How can a small protein grip a surface where oily and charged side chains lie side by side? It has to cover the hydrophobic ones without leaving the charged ones cut off from both water and a partner. That is the problem at this largely helical site on a Toprim domain-containing protein from Euryarchaeota.

The target sequence is: MKPRVNAKLQFNLFKMDDKRRLEGIKNVLLEMKEYANDGAVVVVEGEKDRRSLSSLGIRNCIKFPIKESLLNFSESLAREDRGIILLTDWDSKGEELSKIIEANLRNMGLSPDIRIRNRLKSLVFRDIKDVESLSRYLDRMIYDAFEIPTEQFLSKT

The starting design, an 89-residue minibinder, is: MDREYLEELLELLEQLEEAFEEKEEDGDDDLDSEIVELLKKANKAASKIEDSGDFIFLFIDLISEAKSSKKAIKIVKRMKKKVKKRLAA

Backbone model:
């Protein structure tokens, strides 16, 4: 049994930058959830992306179809008469997919939301590049916020 | 499956609420090791529950507000309400 350390333990709130980043991610996800609850569709690349968002309470996701061209997919989205949020991965392929679908939809007179994707990218880019990882990334950051640094404890003896 | 983790989470949240209430009565704004250990255990239990997003967002709120025992108690009570709702379903 390890001895209790009762004199110098501190709550390990991780750096202020990480705290602000967590709050920023939460705010973007809650805004996206609100749009989805109001009928907007969230367009993702694959089933694992949809599952990650579903675990966060975002359930109105449509994934890219296997058999349709991007233009045909864009046309089907336009016929839905719904808000459209483009949330492809933040790697180079996901950026290109987002630009193609956005351009197609704009040519059809629509204005898809790309701001949510860009805001999430700015908050997570250094650590993850895919939507699939998002829920696990948040779990990791929250858990690490409560970690007590061992070096801080030892330096006080 | 989730029921085991929900019951564990509820017990930890009850202990957290009591610990924050004691802290509020003492006027001490610092978190102690007991509260930190309870928070880590609660977060770990919550991460094992399907559709954990409700708890993820509330834990982010807790990280932001943990210095205020009053606000922390409110957040813990909201978590308990969600756990109880799921246990009743």

All structures and binding effects described here come from computation, and none has been measured. Each variant is made from the best design so far and compared with it.

## An amide at position 56

What happens when the binder's third helix takes the replacement Ile56→Asn? Predicted affinity is lower. Isoleucine packs against the target's Leu138, Asp139 and Ile142. Asparagine still touches the two hydrophobic residues and forms a hydrogen bond with Asp139, but that bond probably does not repay the cost of putting a polar group in oily surroundings. Ile56 stays.

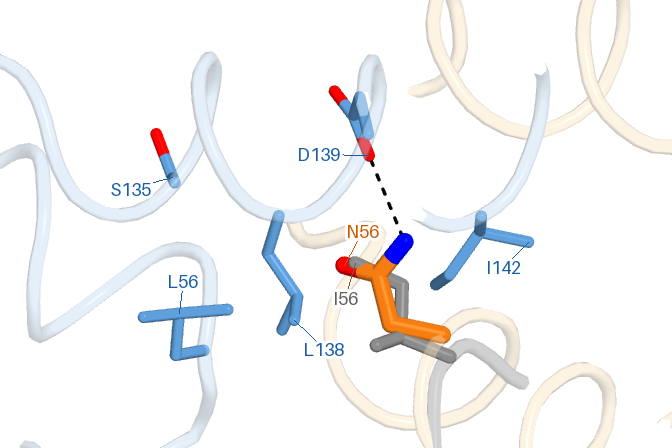
Ile56→Asn near the target's Leu138, Asp139 and Ile142, with the old side chain gray, the new one orange and target residues blue. Only one of the repeated predictions is pictured each time, with dashes for its possible hydrogen bonds; only those that persist from model to model count as bonds in the text.

## A ring at position 53

How does Gly53→Tyr, near the start of the same helix, fare? This variant ranks lower. Glycine makes a backbone-to-backbone hydrogen bond with the target's Ser55. Tyrosine loses it and lies against the target's Lys33, Leu56 and Gly57, while the binder's Ile56 comes away from Leu138 and Asp139. The ring seems to prevent the close approach that glycine allows, and Gly53 is retained.

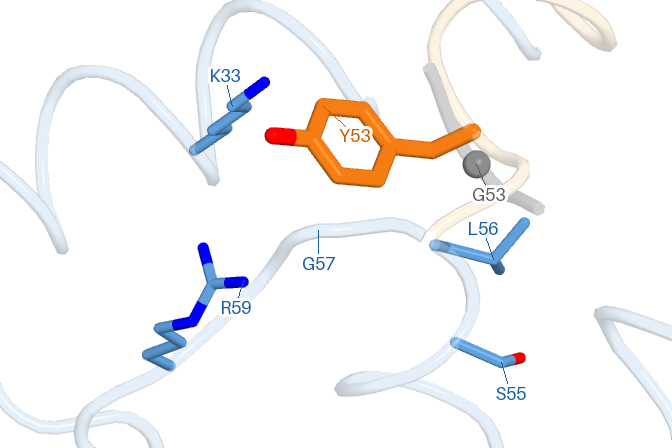
Gly53→Tyr beside the target's Lys33, Ser55, Leu56 and Gly57.

## A charge at position 63

What follows from Ile63→Arg, farther along the third helix? Predicted affinity is far lower. Isoleucine rests on the target's Ile142, Ala145 and Phe146. The arginine variant cannot be placed on the target with confidence, so its contacts are unknown. A long, charged side chain is plausibly a poor match for this nonpolar patch, and the replacement is dropped.

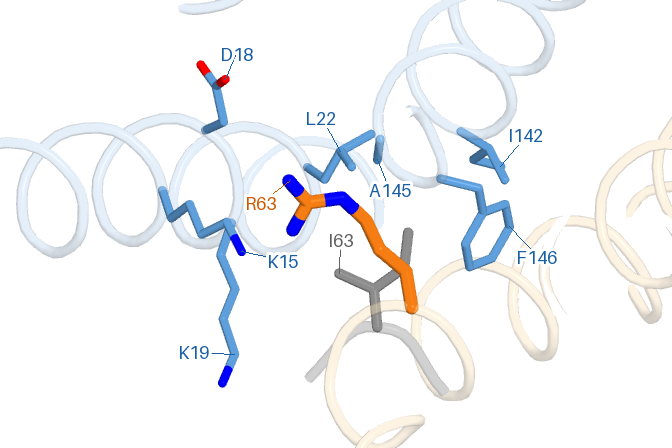
Ile63→Arg with the target's Lys19, Leu22, Ile142, Ala145 and Phe146.

## The loop at position 51

What is the effect of Asp51→Asn, in the loop before the third helix? The variant ranks about the same. Aspartate forms a salt bridge with the target's Arg59, whereas neutral asparagine only grazes Ser54, Ser55 and Arg59. The binder's Leu31 also leaves the target's Phe11. The bridge appears to add little, perhaps because water competes for the charges. Asp51 remains.

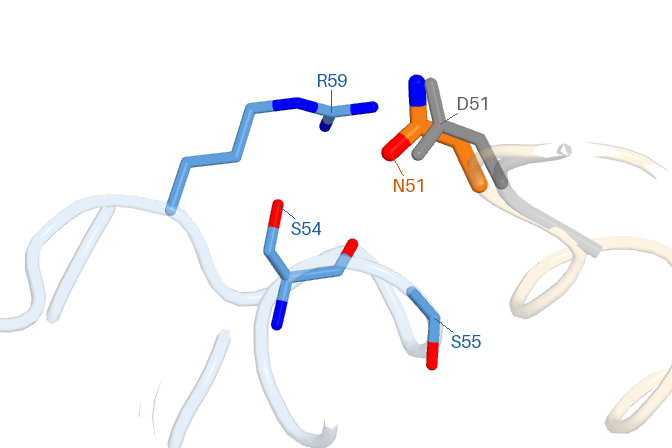
Asp51→Asn near the target's Ser54, Ser55 and Arg59.

## Valine at position 63

Where does Ile63→Val place the design? It ranks higher and becomes the best design so far. Valine keeps isoleucine's contacts with the target's Ile142, Ala145 and Phe146 and adds Lys19 and Leu22. Elsewhere, the binder's Leu31, Ile56 and Ile60 lose touch with the target's Phe11, Ile142 and Glu23, respectively. Since a smaller residue reaches more neighbors, the helix may be settling more snugly at this end.

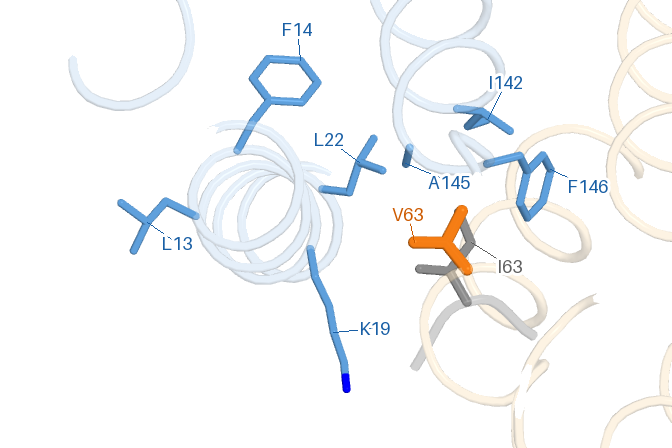
Ile63→Val among the target's Lys19, Leu22, Ile142, Ala145 and Phe146.

## An isomer at position 56

What does Ile56→Leu do, with Val63 now in place? It lowers predicted affinity. Isoleucine here touches the target's Leu56, Leu138 and Asp139. Leucine touches Leu138 and Ile142 instead, and the binder's Ser47 loses its contact with Asp139. Together with the asparagine result, this suggests that isoleucine's branching matters as well as its hydrophobicity. Ile56 is kept.

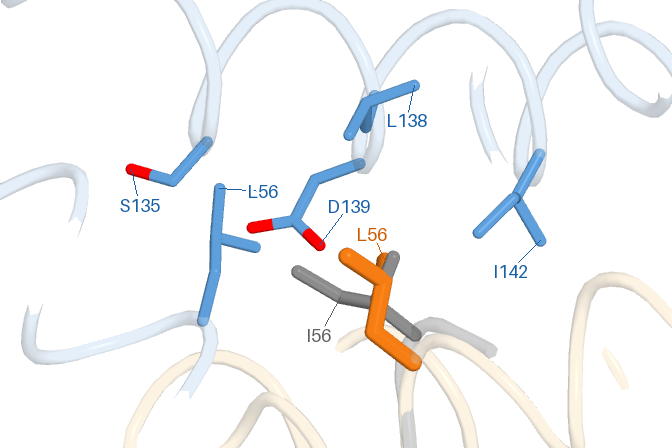
Ile56→Leu with the target's Leu56, Leu138, Asp139 and Ile142.

## Lysine at position 52

How does the design respond to Ser52→Lys, at the start of the third helix? Predicted affinity is higher, and Lys52 is carried forward. Serine offers only a backbone hydrogen bond to the target's Ser55. Lysine preserves it, packs against Ser55, hydrogen-bonds to Ser135 and forms a salt bridge with Asp139. Its reach and positive charge probably explain the gain. The binder's Ile56 also trades Asp139 for Ile142, and its Leu62 meets the target's Phe146.

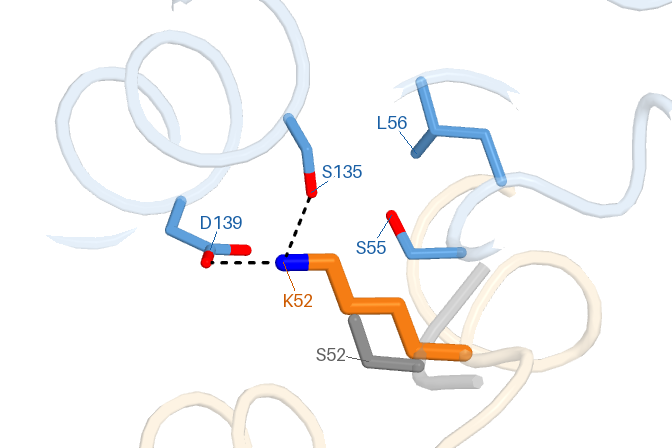
Ser52→Lys beside the target's Ser55, Ser135 and Asp139.

## Positions 19 and 30

What comes of pairing Ala19→Val in the first helix with Asp30→Ser in a loop? Predicted affinity is essentially unchanged. Neither position touches the target consistently, before or after, which may be why. The binder's Leu31 regains the target's Phe11, while Ile56 and Val63 give up some packing, with no evident net effect. Neither replacement is adopted.

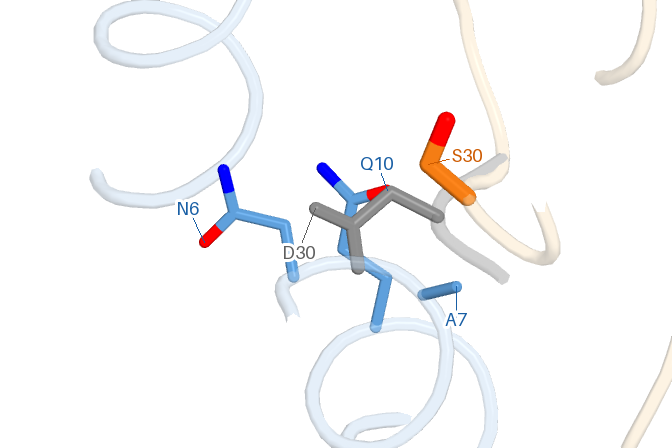
Asp30→Ser near the target's Asn6, Ala7 and Gln10, with the old binder superimposed on the new pose.

## A ring at position 31

How does the loop replacement Leu31→Tyr compare? It ranks about level with the best design so far. Leucine lies against the target's Ile148, while tyrosine finds no lasting partner. Leu31 has already changed contacts between variants, so this loop is probably peripheral to the interface. The leucine stays.

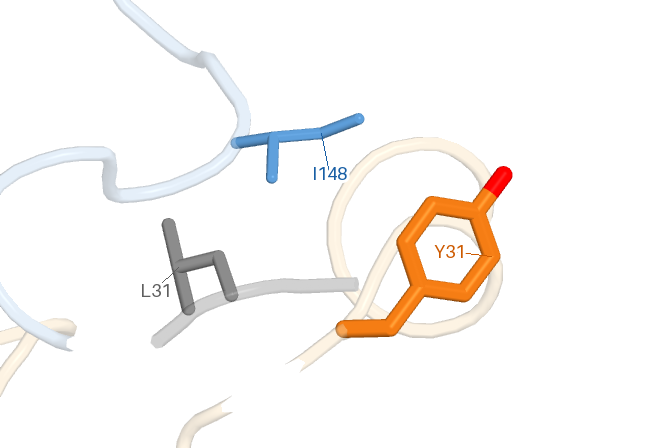
Leu31→Tyr near the target's Ile148, with the old binder superimposed on the new pose.

## Positions 43 and 59

What happens when Asn43→Gln in the second helix joins Phe59→Met in the third? The pair ranks higher, and both enter the best design so far. Asparagine touches only the target's Ile142, while the longer glutamine also packs on Tyr143 and hydrogen-bonds to Asp139. Methionine keeps phenylalanine's contact with Phe146 but not with Ile142, and the binder's Ile56 loses its packing on the target's Leu56, Leu138 and Ile142. Glutamine's reach or methionine's flexibility could help, but neither replacement is tested alone.

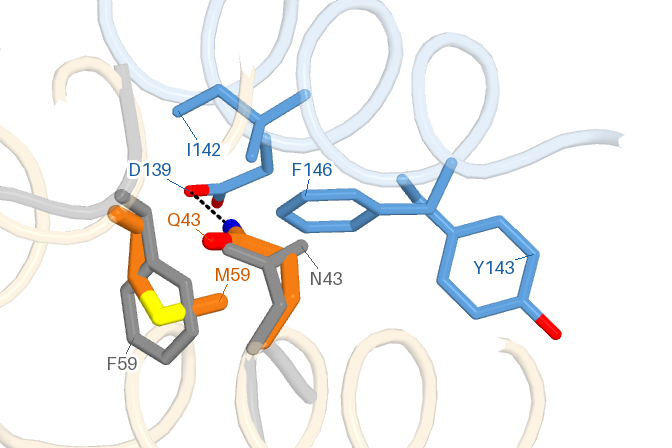
Asn43→Gln and Phe59→Met with the target's Asp139, Ile142, Tyr143 and Phe146.

## Histidine at position 52

What does Lys52→His do to the ranking? The variant ranks lower, so Lys52 stays. Histidine touches and hydrogen-bonds to the target's Asp139, but lysine's salt bridge and its links to Ser55 and Ser135 disappear. The binder's Gln43 gains a hydrogen bond to the Asp139 backbone and Met59 reaches Ile142, apparently without compensating. Like serine, the mostly neutral histidine seems to lack the length and charge that suit this spot.

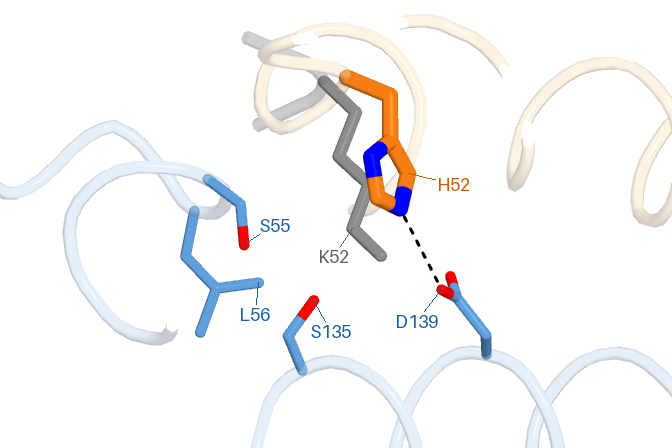
Lys52→His beside the target's Ser55, Ser135 and Asp139.

## Position 51 in a new setting

How does Asp51→Asn fare now that neighboring position 52 holds lysine? Predicted affinity again barely moves. The salt bridge to the target's Arg59 gives way to glancing contact with Ser54, Ser55 and Arg59. The same result in a different background strengthens the inference that this bridge is dispensable. With nothing gained, Asp51 remains.

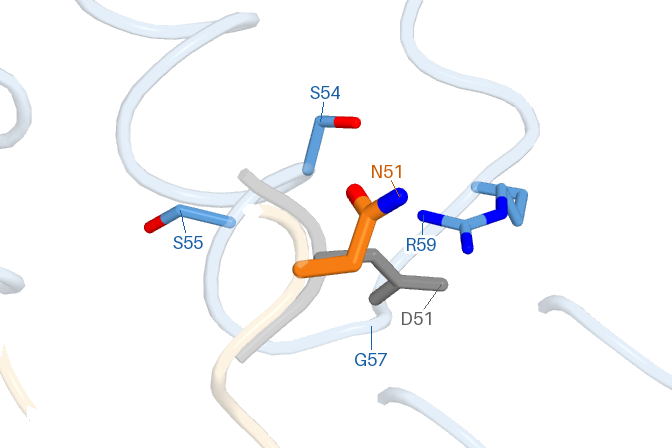
Asp51→Asn with the target's Ser54, Ser55, Gly57 and Arg59.

## Methionine at position 57

What is the result of Phe57→Met in the third helix? The two designs rank about equally. Both side chains lie against the target's Lys26, Leu29 and Leu30. The binder's Ile56 also regains the target's Leu56, and Met59 touches Ile142. A flexible hydrophobic chain appears to cover this patch about as well as an aromatic ring, and Phe57 is retained.

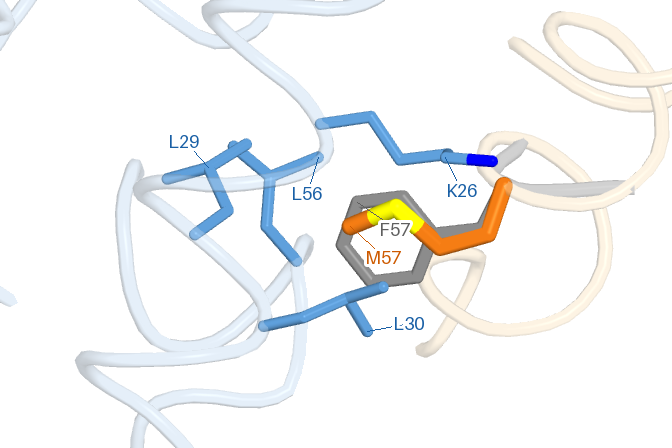
Phe57→Met against the target's Lys26, Leu29 and Leu30.

## Methionines at positions 40 and 57

What if Lys40→Met in the second helix accompanies Phe57→Met? Predicted affinity stays about where it is. Met40 keeps lysine's packing on the target's Tyr143 and Phe146 and adds Glu147. Met57 covers the same residues as phenylalanine, and Met59 again reaches the target's Ile142. Since Met57 alone changes little, position 40 probably contributes through its long nonpolar stem more than its charge. Neither replacement is kept.

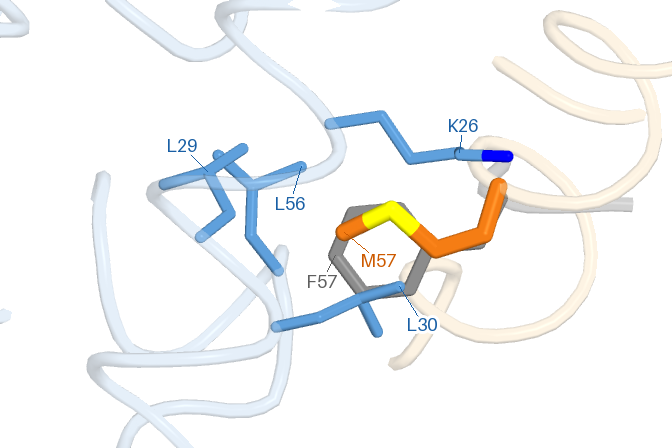
Phe57→Met, one of this variant's replacements, with the target's Lys26, Leu29, Leu30 and Leu56.

## Phenylalanine at 40, leucine at 57

How does Lys40→Phe fare together with Phe57→Leu? This combination ranks lower and is set aside. Phe40 still touches the target's Tyr143 and Phe146, and Leu57 still touches Lys26, Leu29 and Leu30. The binder's Ile56 and Met59 even gain contacts with the target's Leu138 and Ile142, respectively. The contacts do not explain the decline, and it cannot be assigned to either replacement.

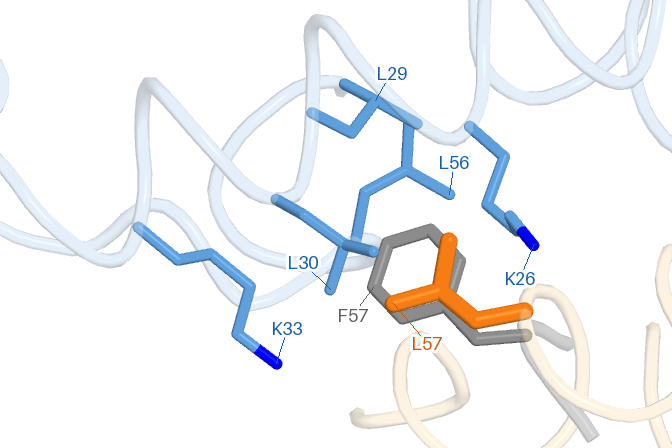
Phe57→Leu, one of this variant's replacements, with the target's Lys26, Leu29, Leu30 and Lys33.

## What the target wants

The best design overall carries Asn43→Gln, Ser52→Lys, Phe59→Met and Ile63→Val. It ranks far higher than the start, and its interface is predicted with confidence.

Its sequence is: MDREYLEELLELLEQLEEAFEEKEEDGDDDLDSEIVELLKKAQKAASKIEDKGDFIFLMIDLVSEAKSSKKAIKIVKRMKKKVKKRLAA

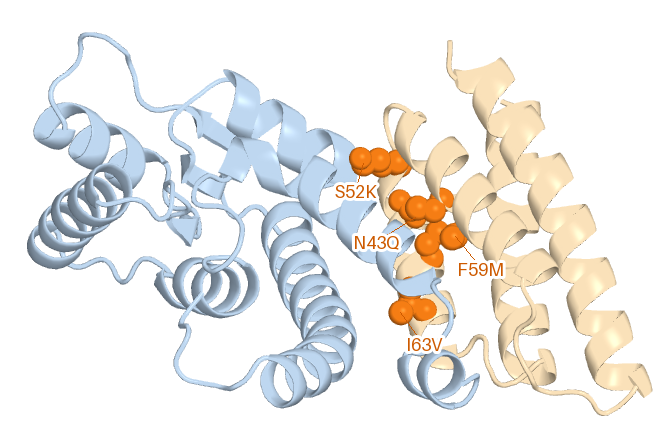
The whole final complex, with the target pale blue, the binder pale orange and the side chains that differ from the start as orange spheres.

The predictions favor a hydrophobic face built from the binder's second and third helices. Val36, Leu39, Lys40, Met59, Leu62 and Val63 gather around the target's Phe146, while Ile60 spans the target's Leu22, Lys26 and Ile142. Position 63 does best with a small, branched, nonpolar side chain. Position 57 accepts phenylalanine or methionine over the target's Leu29 and Leu30, and position 40 accepts lysine or methionine. Isoleucine is the preferred residue of those tried at 56, although it has no steady contact in the final model.

Among polar contacts, the predictions favor a long, positive side chain at 52 that reaches the target's Ser135 and Asp139, next to a glycine at 53 that keeps the backbone close to Ser55. Gln43 also bonds to Asp139, though its benefit is seen only together with Met59. The binder's Asp54 and Asp61 pair with the target's Lys33 and Lys26 but are never varied, and the replacements tried at binder positions 19, 30, 31 and 51 matter little.

The choices to avoid, by these predictions, are arginine at 63 above all, then tyrosine at 53, asparagine or leucine at 56, histidine in place of Lys52, and the combination of Phe40 with Leu57.